# Nanobody substitutions at the surface of an Asp23/Gls24 protein

The target was an Asp23/Gls24 family envelope stress response protein from Actinomycetes.

Target sequence: MSSINPQPHLIDGVDVPGVAEAVRACPGVADLDEGLAGSVVSYLPGSRVPGVRVDAERVTVQIRAQWGVPVAELGRHVRAAVSPLVGGRTVDVVVSDIDTPASDGADSPGAG

Starting nanobody, numbered sequentially along the chain: EVQLVESGGGLVQAGGSLRLSCVASGITSLSPQMAWYRQPPGNERDWVATINSAGTLYADSVKGRFTVSRDNAKNTLYLQMNSLEPEDTATYYCWDEAKKIWGQGTLVTVSS

Folding the sequences together gives this model.
């Protein structure tokens, strides 16, 4: 049985790639993150969008945060950026990981 | 090879202002997401501010006093620091999120 989906980028009226783009655009977000279990992900015809899940009453976004950014403030910013895109649903922001800078040795200039 | 070079640090009286610059060298430009961190003497490096094409995010301790901006034509990131307090004394570093590189740091000392 075949199905026709005239708007394959939408899940229940939500533009999932648009949500992902808005999340990645937020200052302090390092990337979207589907988690180890892969439980926060959206499947579209021919593609998948990690870190975004649309449910009946909420959209969940899961992110890796830039190191040192307070998670509460980052969550507030991400929620504000995504809320116009979700058709009145609640937006849950989950910070599942924190990006650690590679060159920590430079952070002790006065240690002598 | 890409390097980040901060400048504009120095000694300033409490209540004063400084503008820091971070210039990227080499054949590439600053990445879309850039950040400022600072390391107070004897302490860990703390996040200060992040900027990307969509906006900015600030640590609560600097909100309303510091402004991050960029001039892509000059390949330069700025941090305008107003109403400086002695607790702002630190070495300030720029961070390029996509390239995962730090600048060399510029020292800001705020005297009472």
């Amino acid at each position: 049985m075949s199905s026709i989906n005239p708007q394959p980028h939408l899940i229940d009226g939500v533009d999932v790639p648009g949500v992902a783009e808005a999340v990645r655009a937020c200052p302090g977000v390092a990337d979207l993150d589907e988690g180890l279990a892969g439980s926060v992900v959206s499947y579209l015809p021919g593609s998948r969008v990690p870190g975004v899940r649309v449910d009946a009453e909420r959209v969940t976004v899961q992110i890796r945060a830039q190191w040192g950014v307070p998670v509460a403030e980052l969550g507030r910013h991400v929620r504000a950026a995504v809320s116009p895109l979700v058709g009145g649903r609640t937006v849950d922001v989950v910070v599942s990981d924190i990006d650690t800078p590679a060159s920590d040795g430079a952070d002790s200039p006065g240690a002598g | 090879e890409v390097q980040l070079v901060e400048s504009g640090g120095g000694l300033v009286q409490a209540g004063g202002s400084l503008r820091l610059s971070c210039v990227a060298s080499g054949i590439t430009s600053l990445s879309p997401q850039m950040a400022w961190y600072r390391q107070p003497p004897g302490n860990e490096r703390d996040w200060v501010a992040t900027i990307n094409s969509a906006g900015t995010l600030y640590a609560d301790s600097v909100k309303g006093r510091f402004t991050v901006s960029r001039d892509n034509a000059k390949n330069t990131l700025y941090l305008q620091m107003n109403s400086l307090e002695p607790e702002d004394t630190a070495t300030y570093y720029c961070w390029d999120e996509a390239k995962k590189i730090w600048g060399q740091g510029t020292l800001v000392t705020v005297s009472s």

All structures and binding effects described here were computed, and none has been checked by experiment.

## CDR2 and CDR3 across the target surface

The first mutant, A54S+L57W, changed the binder's CDR2 loop, where A54 rested on target A25 and L57 lay against target P27, E73 and H77. The pair was predicted to compromise affinity severely, so the starting design was kept. No reliable binding arrangement emerged. Tryptophan may have been too bulky for the leucine's place, but its effect could not be separated from the serine's.

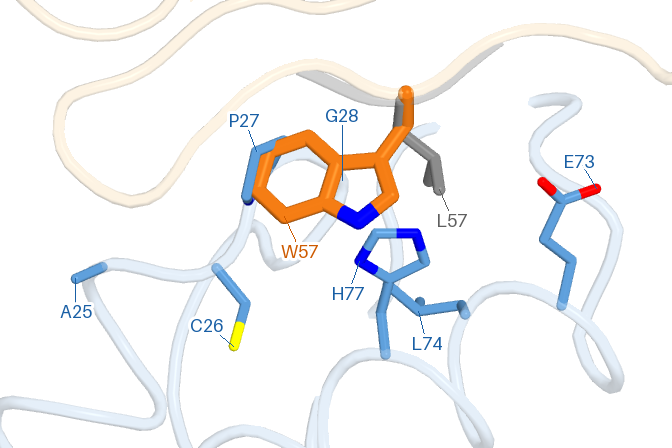
L57W overlaid on the earlier pose near target P27, E73 and H77, with the old side chain gray, the new one orange and target residues blue. Dashes in these pictures mark polar contacts in a single prediction; some don't hold up in repeat predictions, and the text doesn't count them.

G55K+Y58F replaced binder residues that only grazed target P27 and E73, respectively. In simulations of the complex, this mutant was predicted to bind far less favorably than the starting design. It could not be placed with confidence, a result that such faint original contacts did not explain.

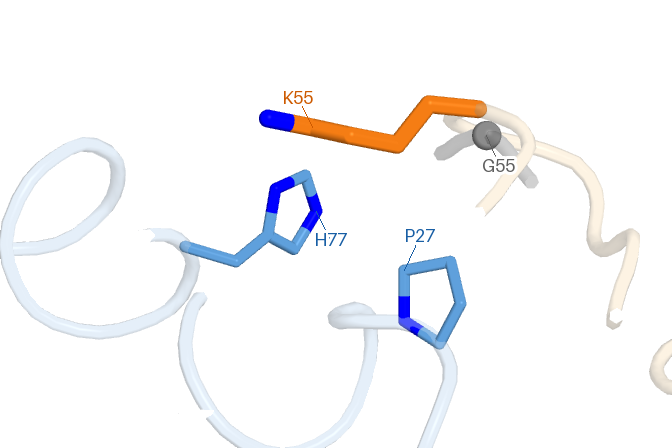
G55K beside target P27 and H77.

Next came A54G+E97K. Binder A54 sat on target A25, while E97, in CDR3, hydrogen-bonded to target Q66 but lay close to the like charge of target D99. Predicted binding was greatly enhanced, and this became the best design so far, with both substitutions carried forward.

The new K97 packed against target A30 and hydrogen-bonded to its backbone, while G54 only brushed target A25. Binder Q33 and Y37 gained hydrogen bonds to target Q66, and binder T50 packed against it, although Q33 lost its bond to the target G28 backbone. Removing a carboxylate near target D99 plausibly relieved repulsion and let other side chains gather around Q66, but the glycine may also have contributed.

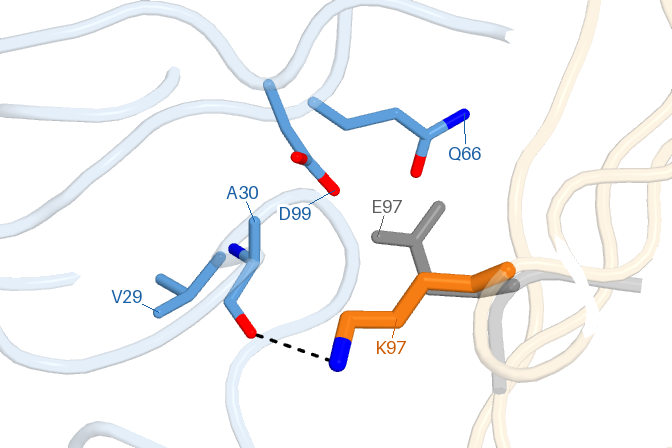
E97K with target V29, A30, Q66 and D99.

G54D+L57A altered the new glycine beside target A25 and the leucine that now covered target P27 and E73. The modeled interaction suffered badly. No dependable complex was found, perhaps because alanine was too short to bury the nonpolar proline ring as leucine had.

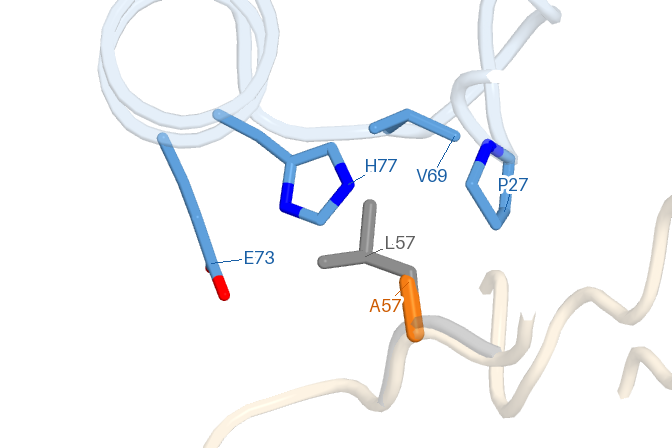
L57A superimposed on the earlier pose, with target P27, V69, E73 and H77.

## Around target Q66 and P101

In A35V+G55S, both original residues made only glancing contact, binder A35 with target Q66 and binder G55 with target A25 and P27. Given these substitutions, the model expected much weaker binding than for the best design so far.

V35 packed on target Q66, and S55 on target P27. Binder Q33 traded its hydrogen bond to target Q66 for one to the G28 backbone, and binder N52 traded a backbone bond at target C26 for one at R24. The added bulk may have disturbed neighboring polar groups, so that closer packing brought no net benefit.

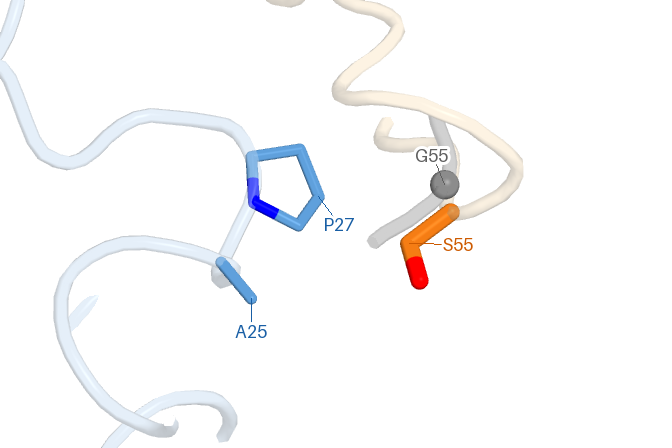
G55S next to target A25 and P27.

A35P+L57S changed the same alanine near target Q66, along with the leucine on target P27 and E73. Compared with the best design so far, it was predicted to reduce affinity sharply. Its position on the target was uncertain. Proline lacks a backbone NH and could have distorted the nanobody's fold, while serine offered little of leucine's hydrophobic surface.

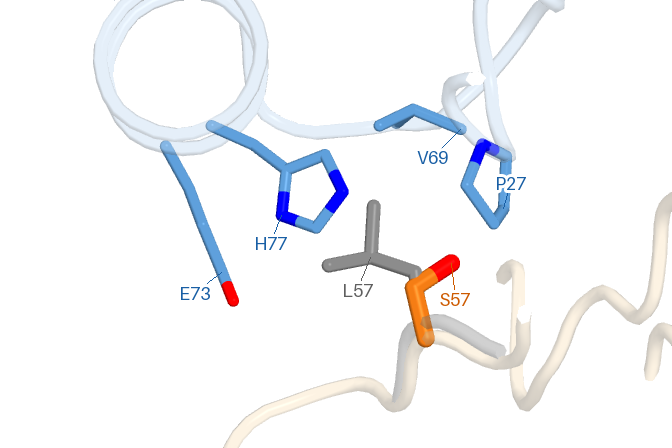
L57S laid onto the earlier pose beside target P27, V69, E73 and H77.

T50Q+G54E replaced a threonine that packed on target P27 and Q66 and hydrogen-bonded to the latter, plus the glycine skimming target A25. The substitutions heavily compromised computed affinity. No convincing pose resulted. Glutamine can also form hydrogen bonds, but may have been too long for the space that threonine filled.

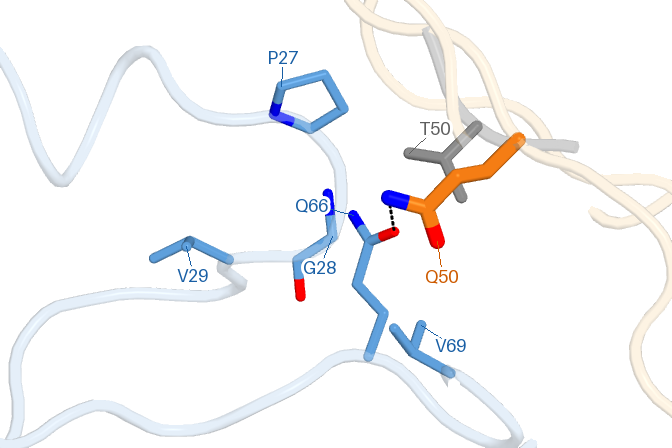
T50Q among target P27, G28, V29, Q66 and V69.

T56S+W95Y involved a threonine at the fringe of target P27 and a CDR3 tryptophan resting on target P101. In simulations, the mutant was predicted to bind less favorably than the best design so far. S56 and Y95 kept those contacts, but binder N52 lost its hydrogen bond to the target C26 backbone. Aromatic faces pack well on proline, and the smaller tyrosine ring may have covered it less fully.

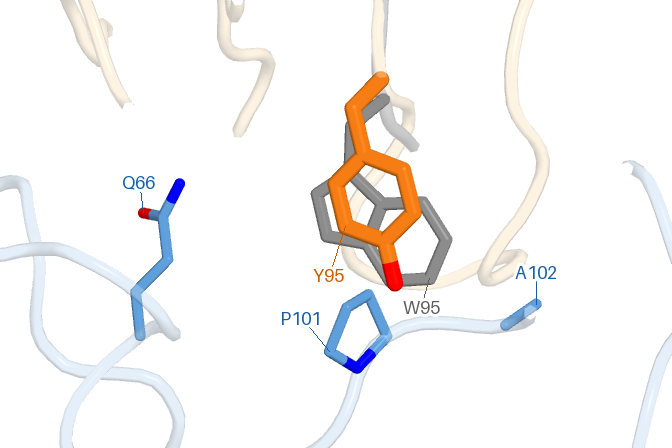
W95Y with target Q66, P101 and A102.

## Along the target backbone from R24 to V29

Q33N+N52D was examined next. Binder Q33 hydrogen-bonded to target Q66 and the V29 backbone, while binder N52 bonded to the backbone of target A25 and C26 and leaned on P27. Predicted binding was greatly diminished.

N33 scarcely reached its former partners, and D52 packed on target A25 and P27 without hydrogen bonds. New bonds from binder G54 and K97 to the target backbone, at A25 and V29 respectively, did not compensate. Asparagine was probably too short at 33, and aspartate at 52 lacked the amide NH₂ that can donate to backbone carbonyls.

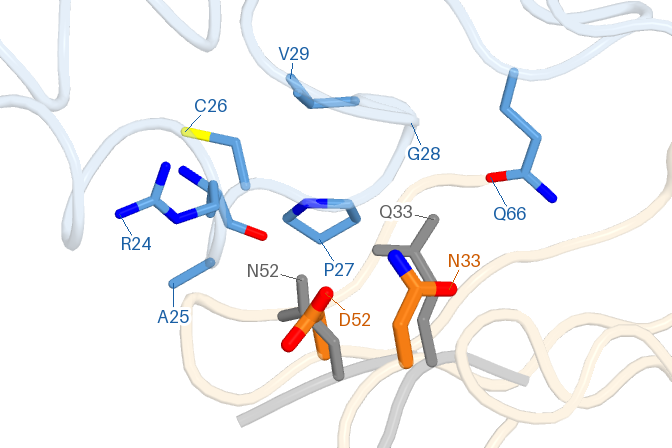
N52D and Q33N along target R24 to V29, with target Q66.

G54L+T56S changed binder residues in light contact with target A25 and P27, respectively. The predicted interaction suffered greatly. The model settled on no trustworthy pose. Leucine may have crowded the end of the target helix or reshaped CDR2, though the old contacts gave little evidence.

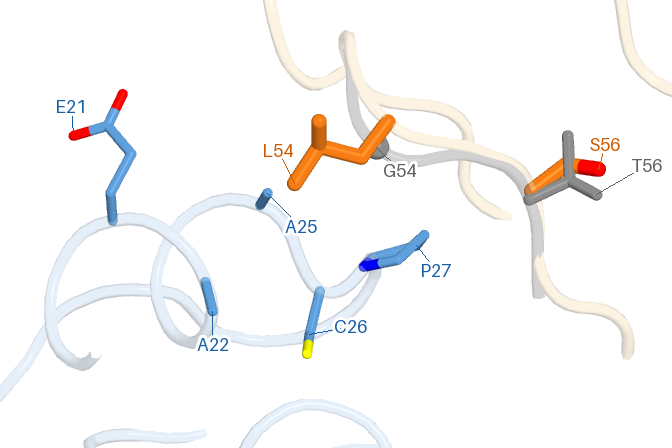
G54L and T56S overlaid on the earlier pose near target E21, A22, A25 and P27.

N52L+L57M replaced the asparagine bonded to the target A25 and C26 backbone and the leucine against target P27 and E73. With this pair, the model expected far poorer binding. The complex was left ill defined. Leucine resembles asparagine in size, but its side chain cannot hydrogen-bond, which likely left target backbone groups without a partner.

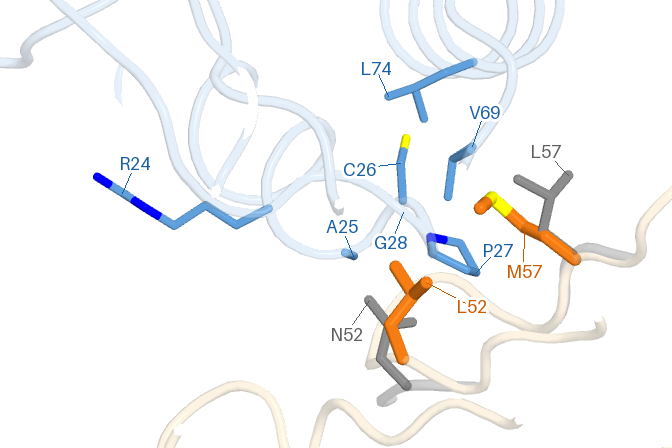
L57M and N52L placed on the earlier pose, with target R24 to G28, V69 and L74.

N52I+G55Y removed the same backbone-binding asparagine and the glycine that brushed target A25 and P27. Relative to the best design so far, it was predicted to lower affinity steeply. Again no credible pose appeared, consistent with a need for the amide at 52, although the large tyrosine could also have interfered.

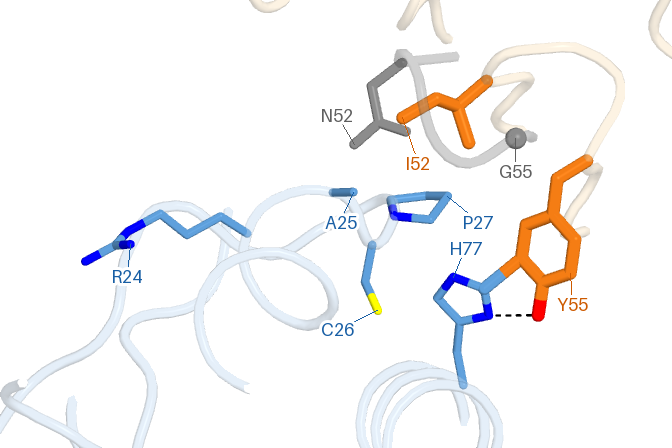
N52I and G55Y near target R24, A25, C26, P27 and H77.

## The CDR2 tip and the CDR3 edge

G54Y+G55T exchanged both glycines at the tip of CDR2, which lay lightly against target A25 and, for G55, P27 too. The substitutions compromised predicted affinity. The nanobody adopted a different pose, with Y54 on target P17, G18 and E21, and T55 just reaching target A22 and A25. The tyrosine's new packing apparently did not repay the loss of the earlier arrangement.

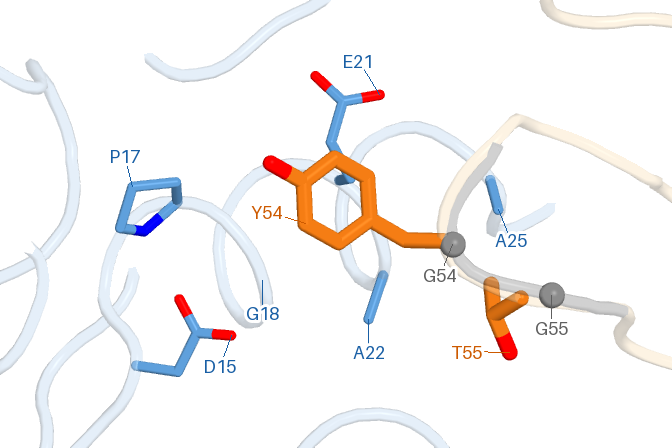
G54Y and G55T near target P17, G18, E21, A22 and A25, with the old binder laid onto the new pose.

G54N+K100L changed the glycine near target A25 and a CDR3 lysine that formed a salt bridge with target D99. From the simulated complex, the mutant was expected to bind much less favorably than the best design so far. It had no reliable placement. Losing a positive partner for the target aspartate was a plausible cost, though the substitution at 54 may have shared the blame.

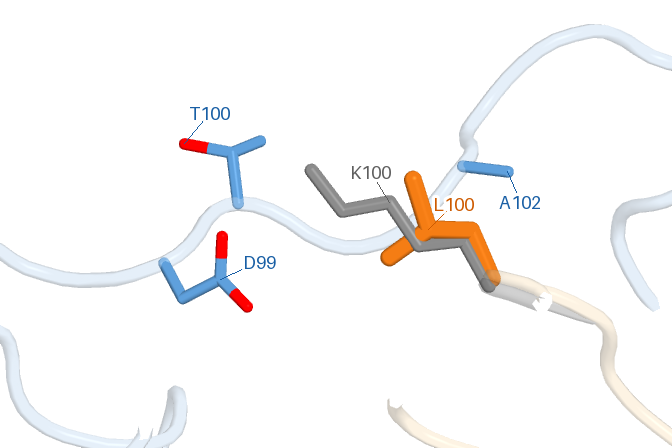
K100L superimposed on the earlier pose beside target D99, T100 and A102.

G54D+G55D put aspartates in place of the glycines bordering target A25 and P27. Predicted binding was essentially unaffected, and the best design so far was retained.

D54 made no lasting target contact, whereas D55 packed on target P27 and H77 and hydrogen-bonded to the histidine. Binder Q33 shifted a hydrogen bond from target Q66 to G28, and binder N52 shifted one from target C26 to R24 while gaining packing on A25. The same bond exchanges had occurred in A35V+G55S, so they alone could hardly explain that mutant's loss. Neither glycine appeared indispensable, and the tolerance of D54 here pointed toward L57A as the likelier problem in G54D+L57A.

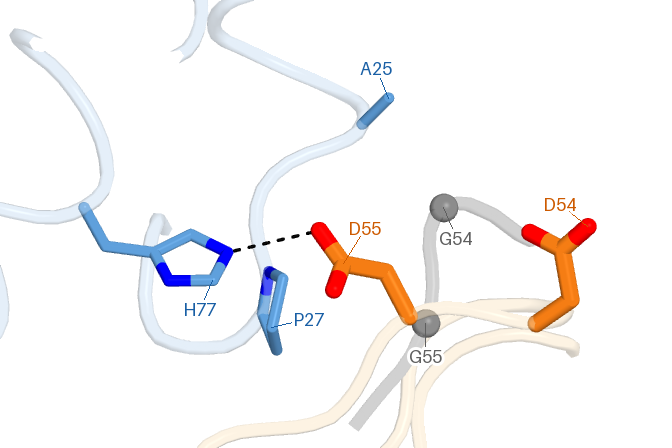
G55D and G54D with target A25, P27 and H77.

## CDR1 and CDR2 around the target P27 loop

T56V+L57Y altered the threonine that grazed target P27 and the leucine seated on target P27 and E73. The computed interaction suffered severely. No binding mode could be assigned with confidence. As with tryptophan earlier, a rigid aromatic ring may have fitted poorly at 57.

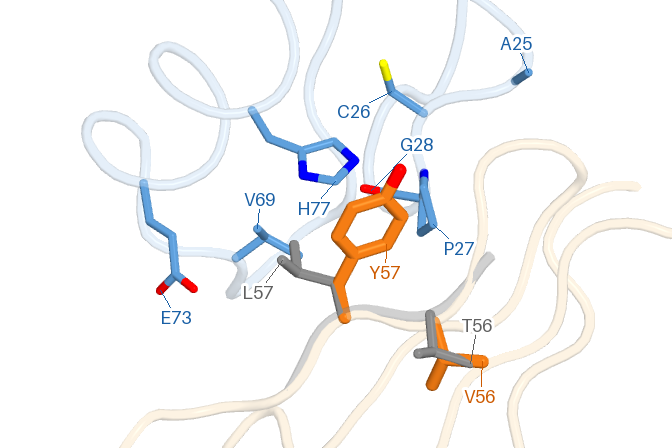
L57Y and T56V overlaid on the earlier pose near target P27, V69, E73 and H77.

N52Y+W95L replaced the asparagine bonded to target A25 and C26 and the tryptophan covering target P101. Given both changes, the model expected greatly diminished binding. The pose changed, with Y52 against target E21, A22 and A25, and L95 making no consistent contact. The mutant had probably lost anchors on both sides of the interface.

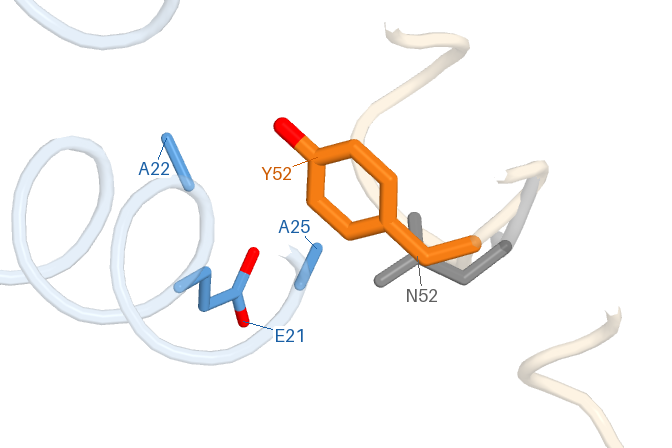
N52Y beside target E21, A22 and A25, with the old binder laid onto the new pose.

Q33Y+T56V changed the CDR1 glutamine that hydrogen-bonded to target Q66 and the V29 backbone, and the threonine at the edge of target P27. Compared with the best design so far, it was predicted to enhance affinity, and both substitutions were carried forward.

Y33 packed on target V29 and Q66 and hydrogen-bonded to Q66 and the G28 backbone. V56 remained peripheral, while binder N52 added a bond to the target R24 backbone. Tyrosine plausibly helped by combining a polar tip with a broad packing surface, although its effect was not isolated from the valine's.

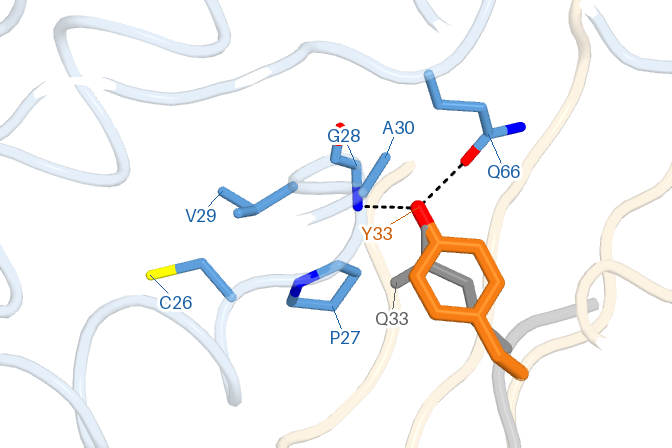
Q33Y with target G28, V29, A30 and Q66.

G54Y+L57P replaced the glycine brushing target A25 and the leucine resting on target P27. The pair was predicted to compromise affinity drastically relative to the updated design. No well-supported pose was obtained. Proline could have bent the binder backbone while removing leucine's packing, and tyrosine at 54 had already accompanied a loss.

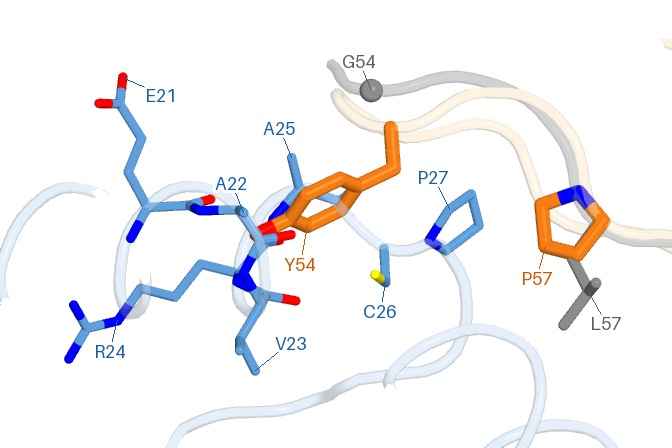
L57P and G54Y set on the earlier pose along target E21 to P27.

## The whole interface

The best design overall was Q33Y+A54G+T56V+E97K. It was predicted to bind far better than the starting nanobody, and its interface was modeled with moderate confidence.

Final sequence: EVQLVESGGGLVQAGGSLRLSCVASGITSLSPYMAWYRQPPGNERDWVATINSGGVLYADSVKGRFTVSRDNAKNTLYLQMNSLEPEDTATYYCWDKAKKIWGQGTLVTVSS

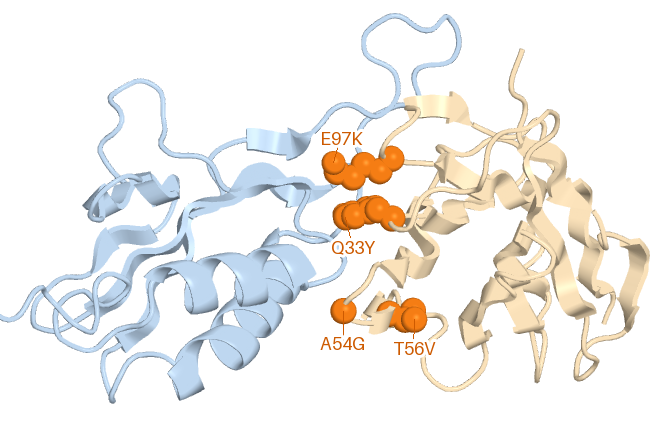
The final complex, with the target pale blue, the binder pale orange and side chains that differ from the start as orange spheres.

The predictions favored a binder that hydrogen-bonded to the target backbone between R24 and A30, surrounded target Q66 and covered target P27 and P101. On the binder, that meant tyrosine at 33, a compact threonine at 50, an asparagine amide at 52, leucine at 57 and a broad tryptophan ring at 95. Near target A30 and the acidic D99, they favored lysine over glutamate at binder position 97. Because substitutions always came in pairs, each preference remained an inference.

Binder framework residues Y37, R45, W47 and W102 packed along target W67 to P70, while binder R45 and K63 formed salt bridges with target D107 and E73, respectively. None was varied, so alternatives there were unexplored.

The predictions argued against removing the binder's hydrogen-bond donor at 52, shortening 33, shrinking 95, enlarging 35 or 50, or exchanging leucine at 57. Replacing binder K100 also accompanied a large loss, although its salt bridge was not among the final contacts. At binder positions 54 and 55, paired aspartates were tolerated, but the predictions favored glycines over bulky side chains.